# Side-chain swaps in a minibinder against a Belliella plasmid stabilization system protein

Target, a plasmid stabilization system protein from Belliella: MKPDYTVLFNPSVAQDINKNTEYFLNIVKNEKIKEKFLKSIEKTISNIKSNPFHYQIRYSNIRLIKVKPFQHLLHFWIDQEKLQLKIEGIFHPSQNPRDWEKRINH

Starting minibinder, 85 residues: MSVEEILKELEKLYKKVPKDVKVDVEEIFNFSPSSPSIYSLLLAAMLYYQLKKRGVKVKAPKGITLKEFVKILIKEAKKLLKKEQ

The site combines a target strand, T6 to F9, with helical residues running from P11 to E22 and from E31 to K49. Its nonpolar side chains include F9, I17, L38, I41 and I45. The starting binder approaches it mainly with its second strand and second helix.

Every structure and outcome here is computed, and none rests on a binding measurement. Swaps always refer to the binder, and each variant is built on and compared with the reference, the best design so far.

1. What does E27D+L42V do, in a loop and the second helix? It ranks worse and is dropped. In the reference, binder E27 only grazes target P11, while L42 rests against target F9 and I41. The variant has no reliable modelled placement. Valine may be too short to reach that nonpolar patch, but either swap could be responsible.

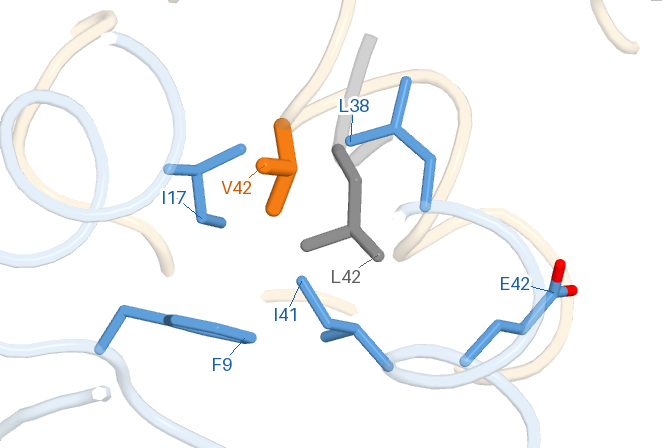
L42V near target F9, I17, L38, I41 and E42, with the old side chain gray, the new one orange and target residues blue. Only one of the repeated predictions is pictured each time, with dashes for its possible hydrogen bonds; the text counts only contacts that most of the models share.

2. How does S37G fare, just before the second helix? The swap is predicted to be deleterious, and the reference stays. Binder S37 hardly meets target E42, so its contacts do little to explain why the binding arrangement becomes uncertain. Glycine's flexibility might loosen the start of the helix.

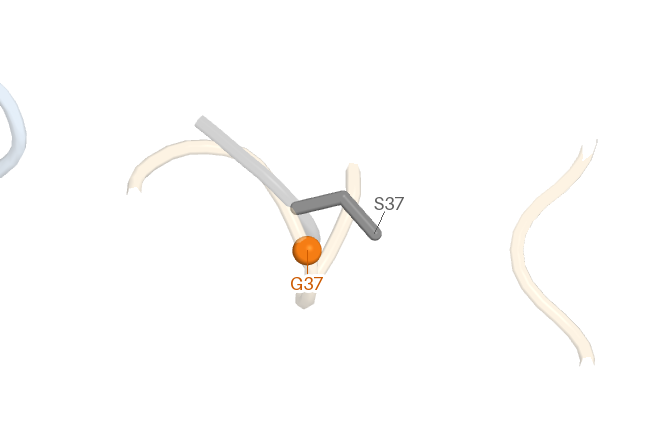
S37G, with no target residue near enough to draw.

3. What comes of I38N+Y39K in the second helix? The pair is predicted to be damaging and is not kept. Binder I38 lies against target E42 and I45, while Y39 covers target L38 and K39 and has a hydrogen bond with E42 involving the backbone. No dependable complex emerges afterwards. Both swaps remove nonpolar surface, a plausible cause, though their effects cannot be separated.

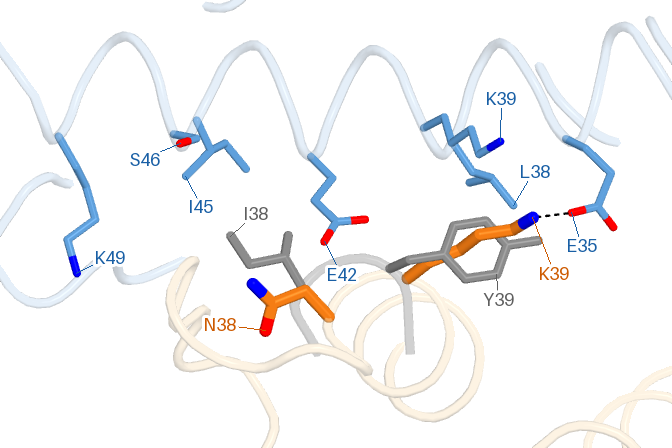
I38N+Y39K near target E35, L38, K39, E42, I45 and K49.

4. What happens with P33T in the second strand? It ranks better and becomes the reference. Binder P33 sits against target D4, Y5 and K49, with a backbone hydrogen bond to K49, whereas threonine only brushes K49. The gain therefore seems to lie outside these contacts. Threonine suits strands and has the backbone NH that proline lacks, which may prepare this edge for pairing.

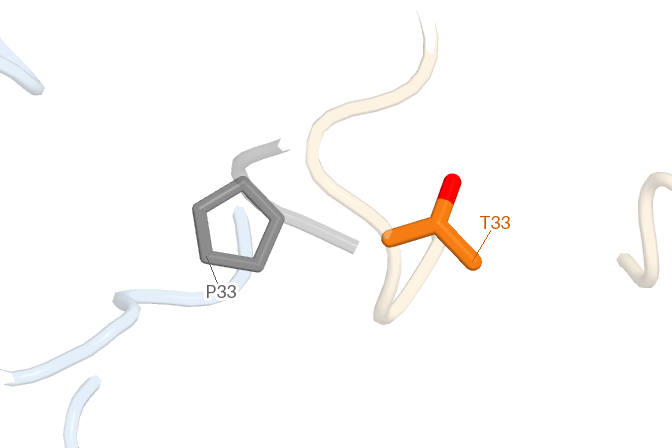
P33T, with the old binder laid onto the new pose and no target residue in drawing range.

5. How does E9K+Y39E, spanning the first two helices, compare? This variant is predicted to bind more weakly and is set aside. Binder E9 is near the like-charged target E31, and Y39 lies along target E35, L38 and K39. The new placement is uncertain. Lysine could relieve one repulsion, but glutamate at 39 replaces an aromatic ring with negative charge near target E35 and E42, which may cost more.

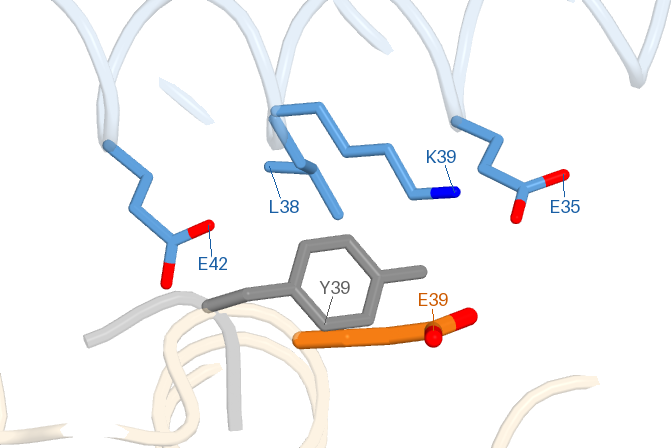
Y39E near target E35, L38, K39 and E42, with the variant laid onto the earlier pose.

6. Does I28L, in the loop before the second strand, make a difference? It is predicted to be neutral, so the reference is unchanged. Binder I28 contacts target L8, F9, N10 and P11, while leucine keeps no lasting contact. That nonpolar packing appears to be dispensable.

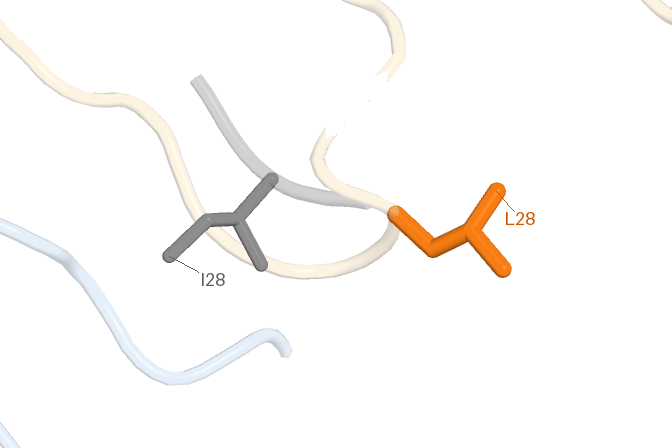
I28L, with the old binder laid onto the new pose and no target residue close enough to show.

7. And I28D, at the same position? This swap is predicted to be beneficial and is carried forward. Aspartate gives up the isoleucine's packing and only skims target N10 and P11. Binder N30 loses its packing against target L8, S32 takes it up, and backbone hydrogen bonds form from binder F31 to target F9 and from binder T33 to target V7. The likely gain is this strand pairing, which contact loss alone did not deliver with leucine.

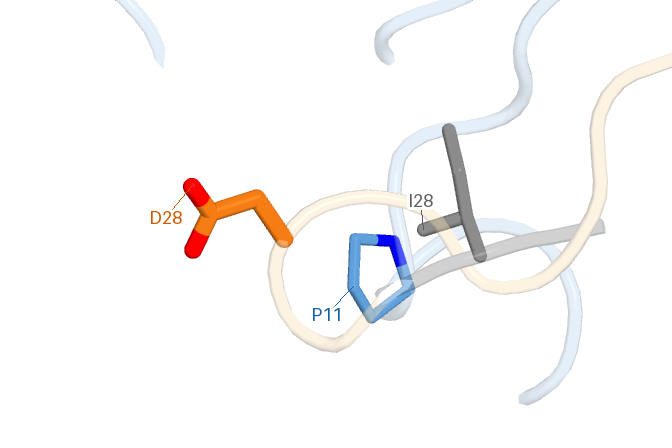
I28D beside target P11, with the old binder laid onto the new pose.

8. What is the effect of L41E in the second helix? The variant ranks worse and is discarded. Binder L41 leans on target F9, but glutamate finds no steady partner. Although binder D28 now packs against target P11, the backbone hydrogen bonds from binder F31 to target F9 and from binder I38 to target E42 disappear. A charge beside this nonpolar patch probably unsettles the neighbouring contacts.

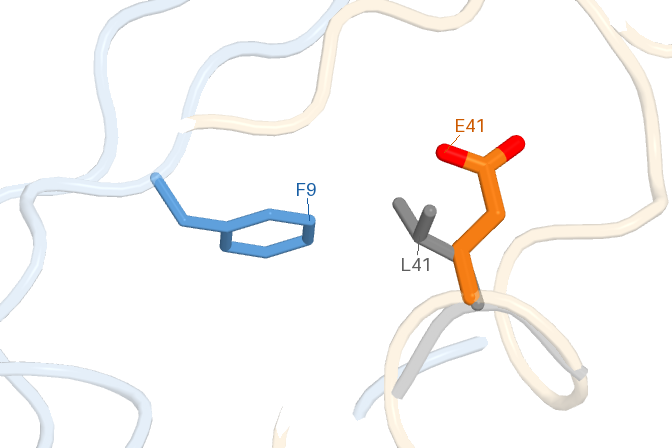
L41E beside target F9.

9. Where does the loop swap E27F lead? It is predicted to be strongly damaging, leaving the reference in place. Binder E27 makes only glancing contact with target P11, yet with phenylalanine the complex cannot be placed with confidence. The contacts do not explain so large a drop.

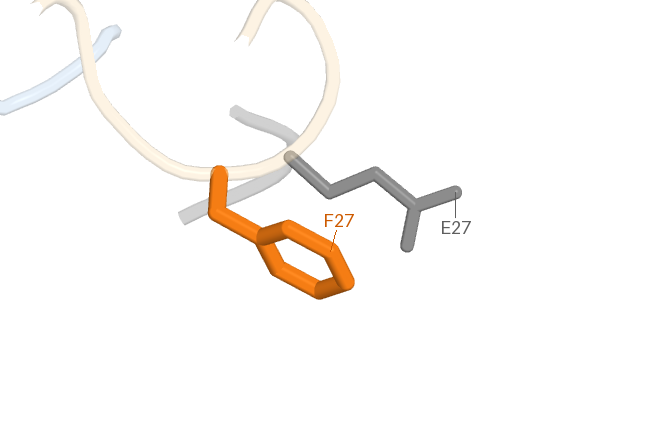
E27F, with no target residue within drawing distance.

10. How about A45S in the second helix? It ranks far worse and is dropped. Binder A45 just reaches target A14, and the serine variant has no trustworthy pose. Serine is more polar and less helix-friendly than alanine, so this position may need a nonpolar, helix-forming residue.

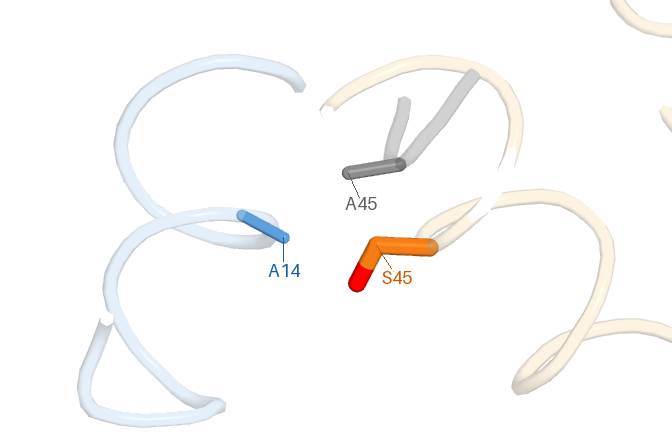
A45S beside target A14.

11. What follows from F31Y+S35L, in the second strand and the next loop? The variant is predicted to bind much more weakly and is not adopted. Binder F31 pairs its backbone with target F9, while S35 is at the fringe of target K49. No convincing arrangement remains. Tyrosine's hydroxyl may fit poorly at the interface, or leucine may disturb the loop; the pair leaves this open.

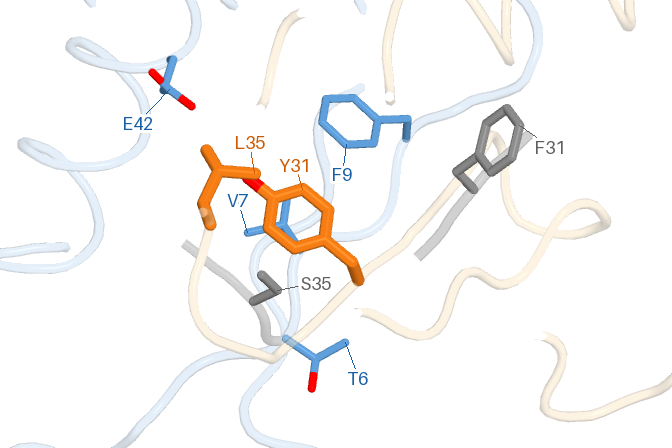
F31Y+S35L near target T6, V7, F9 and E42, with the variant laid onto the earlier pose.

12. Does E26T in the first strand matter? It is predicted to be tolerated, with no real gain, and is not kept. Binder E26 scarcely contacts target L8, and threonine has no regular partner, as fits a peripheral position. A salt bridge appears between binder E9 and target K34 without lifting the ranking.

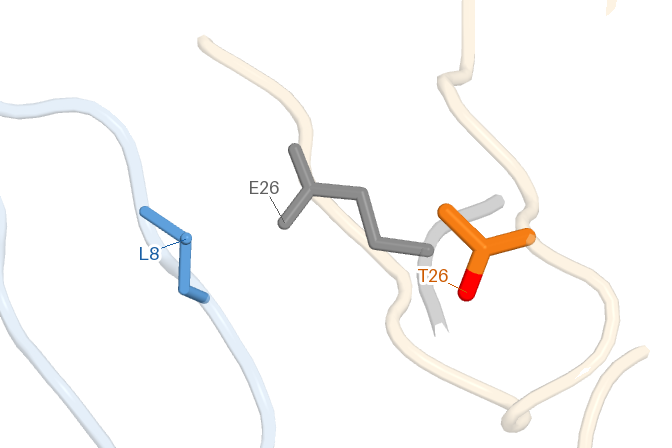
E26T beside target L8.

13. What does N30S+L41I bring to the second strand and second helix? The pair is predicted to be advantageous and becomes the reference. Binder N30 has a backbone hydrogen bond with target F9, whereas S30 nestles against target P11. Binder S34 also gains a hydrogen bond to target T6. Like glutamate earlier, isoleucine at 41 loses contact with target F9, but it stays nonpolar, which may matter more than the contact. Neither swap can be credited alone.

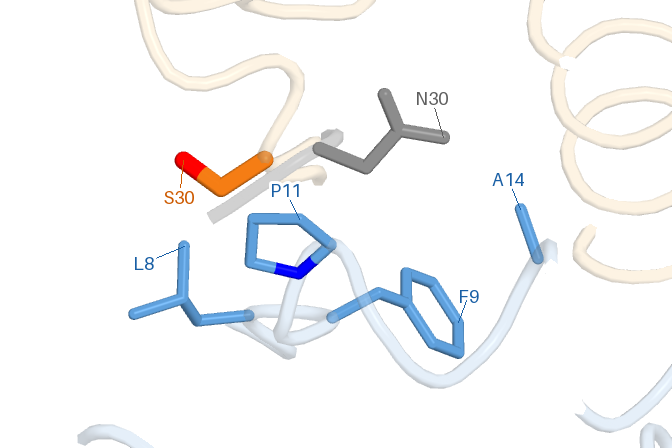
N30S near target L8, F9, P11 and A14.

14. How does I38R fare in the second helix? It is predicted to be highly deleterious, and isoleucine stays. Binder I38 fits against target F9, E42 and I45, with a backbone hydrogen bond to E42. Arginine might in principle pair with that glutamate, but the variant has no credible placement. A long, charged side chain seems unsuited to this largely nonpolar spot.

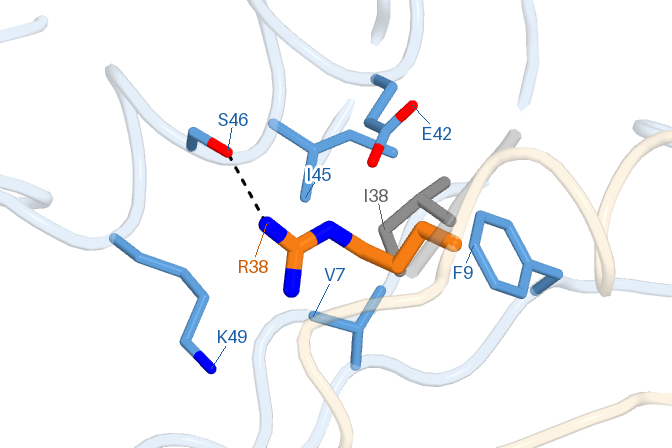
I38R near target V7, F9, E42, I45, S46 and K49.

15. What about E9M+T33D, in the first helix and second strand? It ranks far worse and is set aside. In this comparison binder E9 sits near target E31 and forms a salt bridge with target K34, while methionine merely grazes both. Binder T33 pairs with the backbone of target V7, but D33 lies against target K49 instead. Binder F31 switches its backbone partner from target F9 to V7, S30 moves from target P11 to L8, and S32 leaves L8. This suggests that the strand slips out of register, though the swaps' shares are unknown.

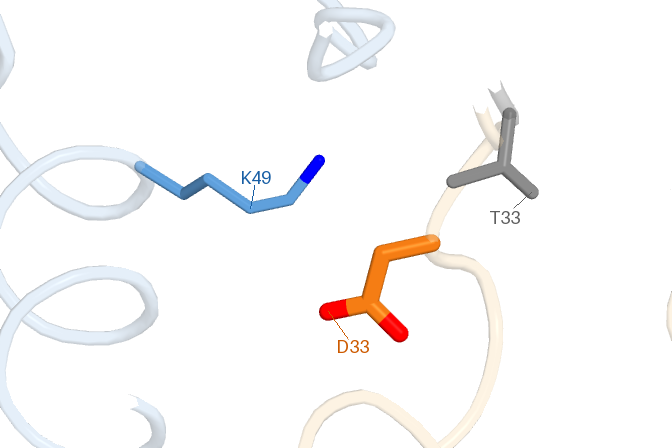
T33D beside target K49, with the old binder laid onto the new pose.

16. What results from S37K+A45M, just before and within the second helix? The variant is predicted to bind more tightly and takes over as the reference. Binder K37, like the serine, stays at the margin of target E42. Where binder A45 only just meets target A14, methionine reaches F9, V13 and A14. Filling that nonpolar space is a plausible explanation and fits the loss with serine at 45, but lysine may contribute too.

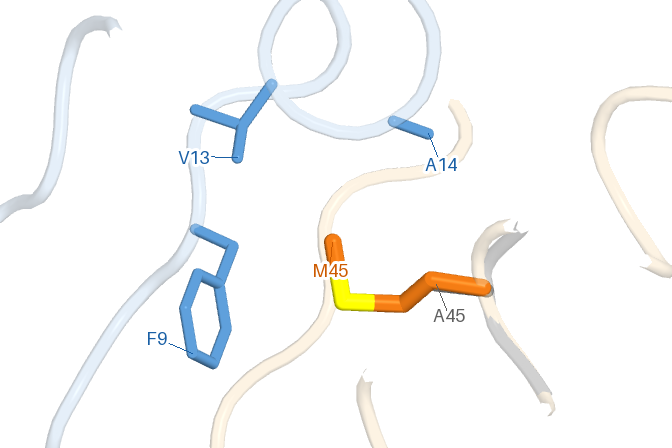
A45M near target F9, V13 and A14.

17. Does I72M in the third helix change anything? It ranks about the same and is not carried forward. Neither side chain has a lasting contact with the target, and one nonpolar residue apparently stands in for the other.

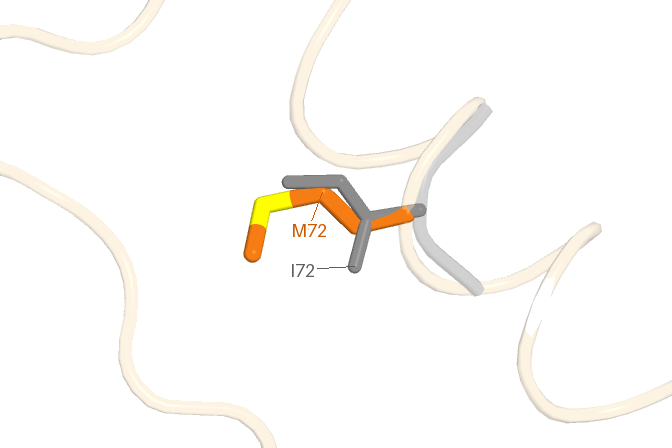
I72M, with no target residue near enough to show.

18. How does S35E+S40P do, in a loop and the second helix? It is predicted to be deleterious, so the reference holds. Binder position 35 only brushes target K49 either way, and position 40 has no steady target contact. Elsewhere, binder Q50 gains a hydrogen bond and K53 a salt bridge to target E22, but binder M46 loses its packing on target N18 and L38. Proline may distort the helix, although it is not tested alone.

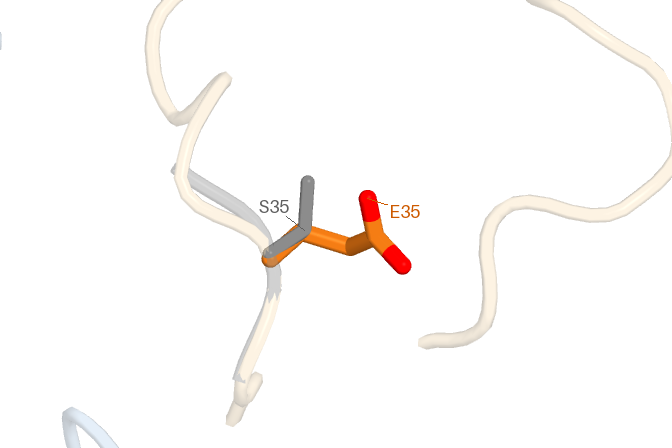
S35E, with no target residue close enough to draw.

The best design is variant 16, which carries I28D+N30S+P33T+S37K+L41I+A45M. It ranks far better than the start, and its predicted interface is confident.

Final sequence: MSVEEILKELEKLYKKVPKDVKVDVEEDFSFSTSSPKIYSILLAMMLYYQLKKRGVKVKAPKGITLKEFVKILIKEAKKLLKKEQ

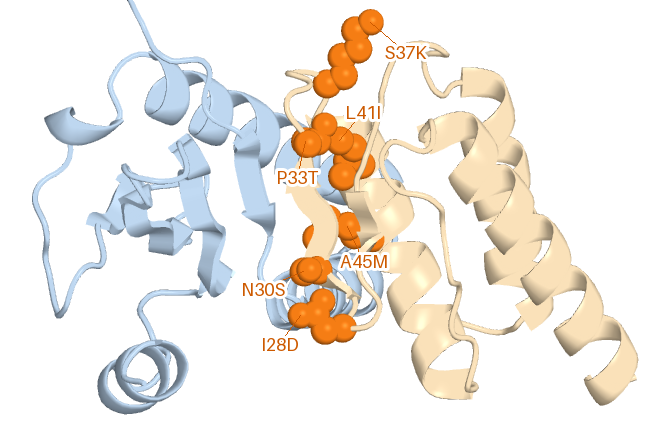
The whole final complex, with the target pale blue, the binder pale orange and side chains that differ from the start as orange spheres.

For this target, the predictions favor a binder that pairs a strand with the exposed target strand and lays a helix over the neighbouring nonpolar surface. Binder F31 and T33 make backbone hydrogen bonds with target F9 and V7, flanked by S30 on target P11, S32 on target L8 and S34 bonded to target T6. Threonine is preferred over proline at binder position 33, and aspartate over isoleucine or leucine at 28.

On the helix, the predictions favor substantial nonpolar or aromatic side chains: binder I38 on target F9 and I45, Y39 on target L38 and K39, L42 on target F9, L38 and I41, and M45 on target F9, V13 and A14. Binder L43, M46, Y49 and Q50 complete the interface around target L38, I17 and N18, but are never varied.

The clearest things to avoid, judging by single swaps, are arginine at binder position 38, glutamate at 41, serine at 45, glycine at 37 and phenylalanine at 27. Charged residues at 39, aspartate at 33, tyrosine at 31, proline at 40 and valine at 42 are also suspect, though each appears only alongside another swap.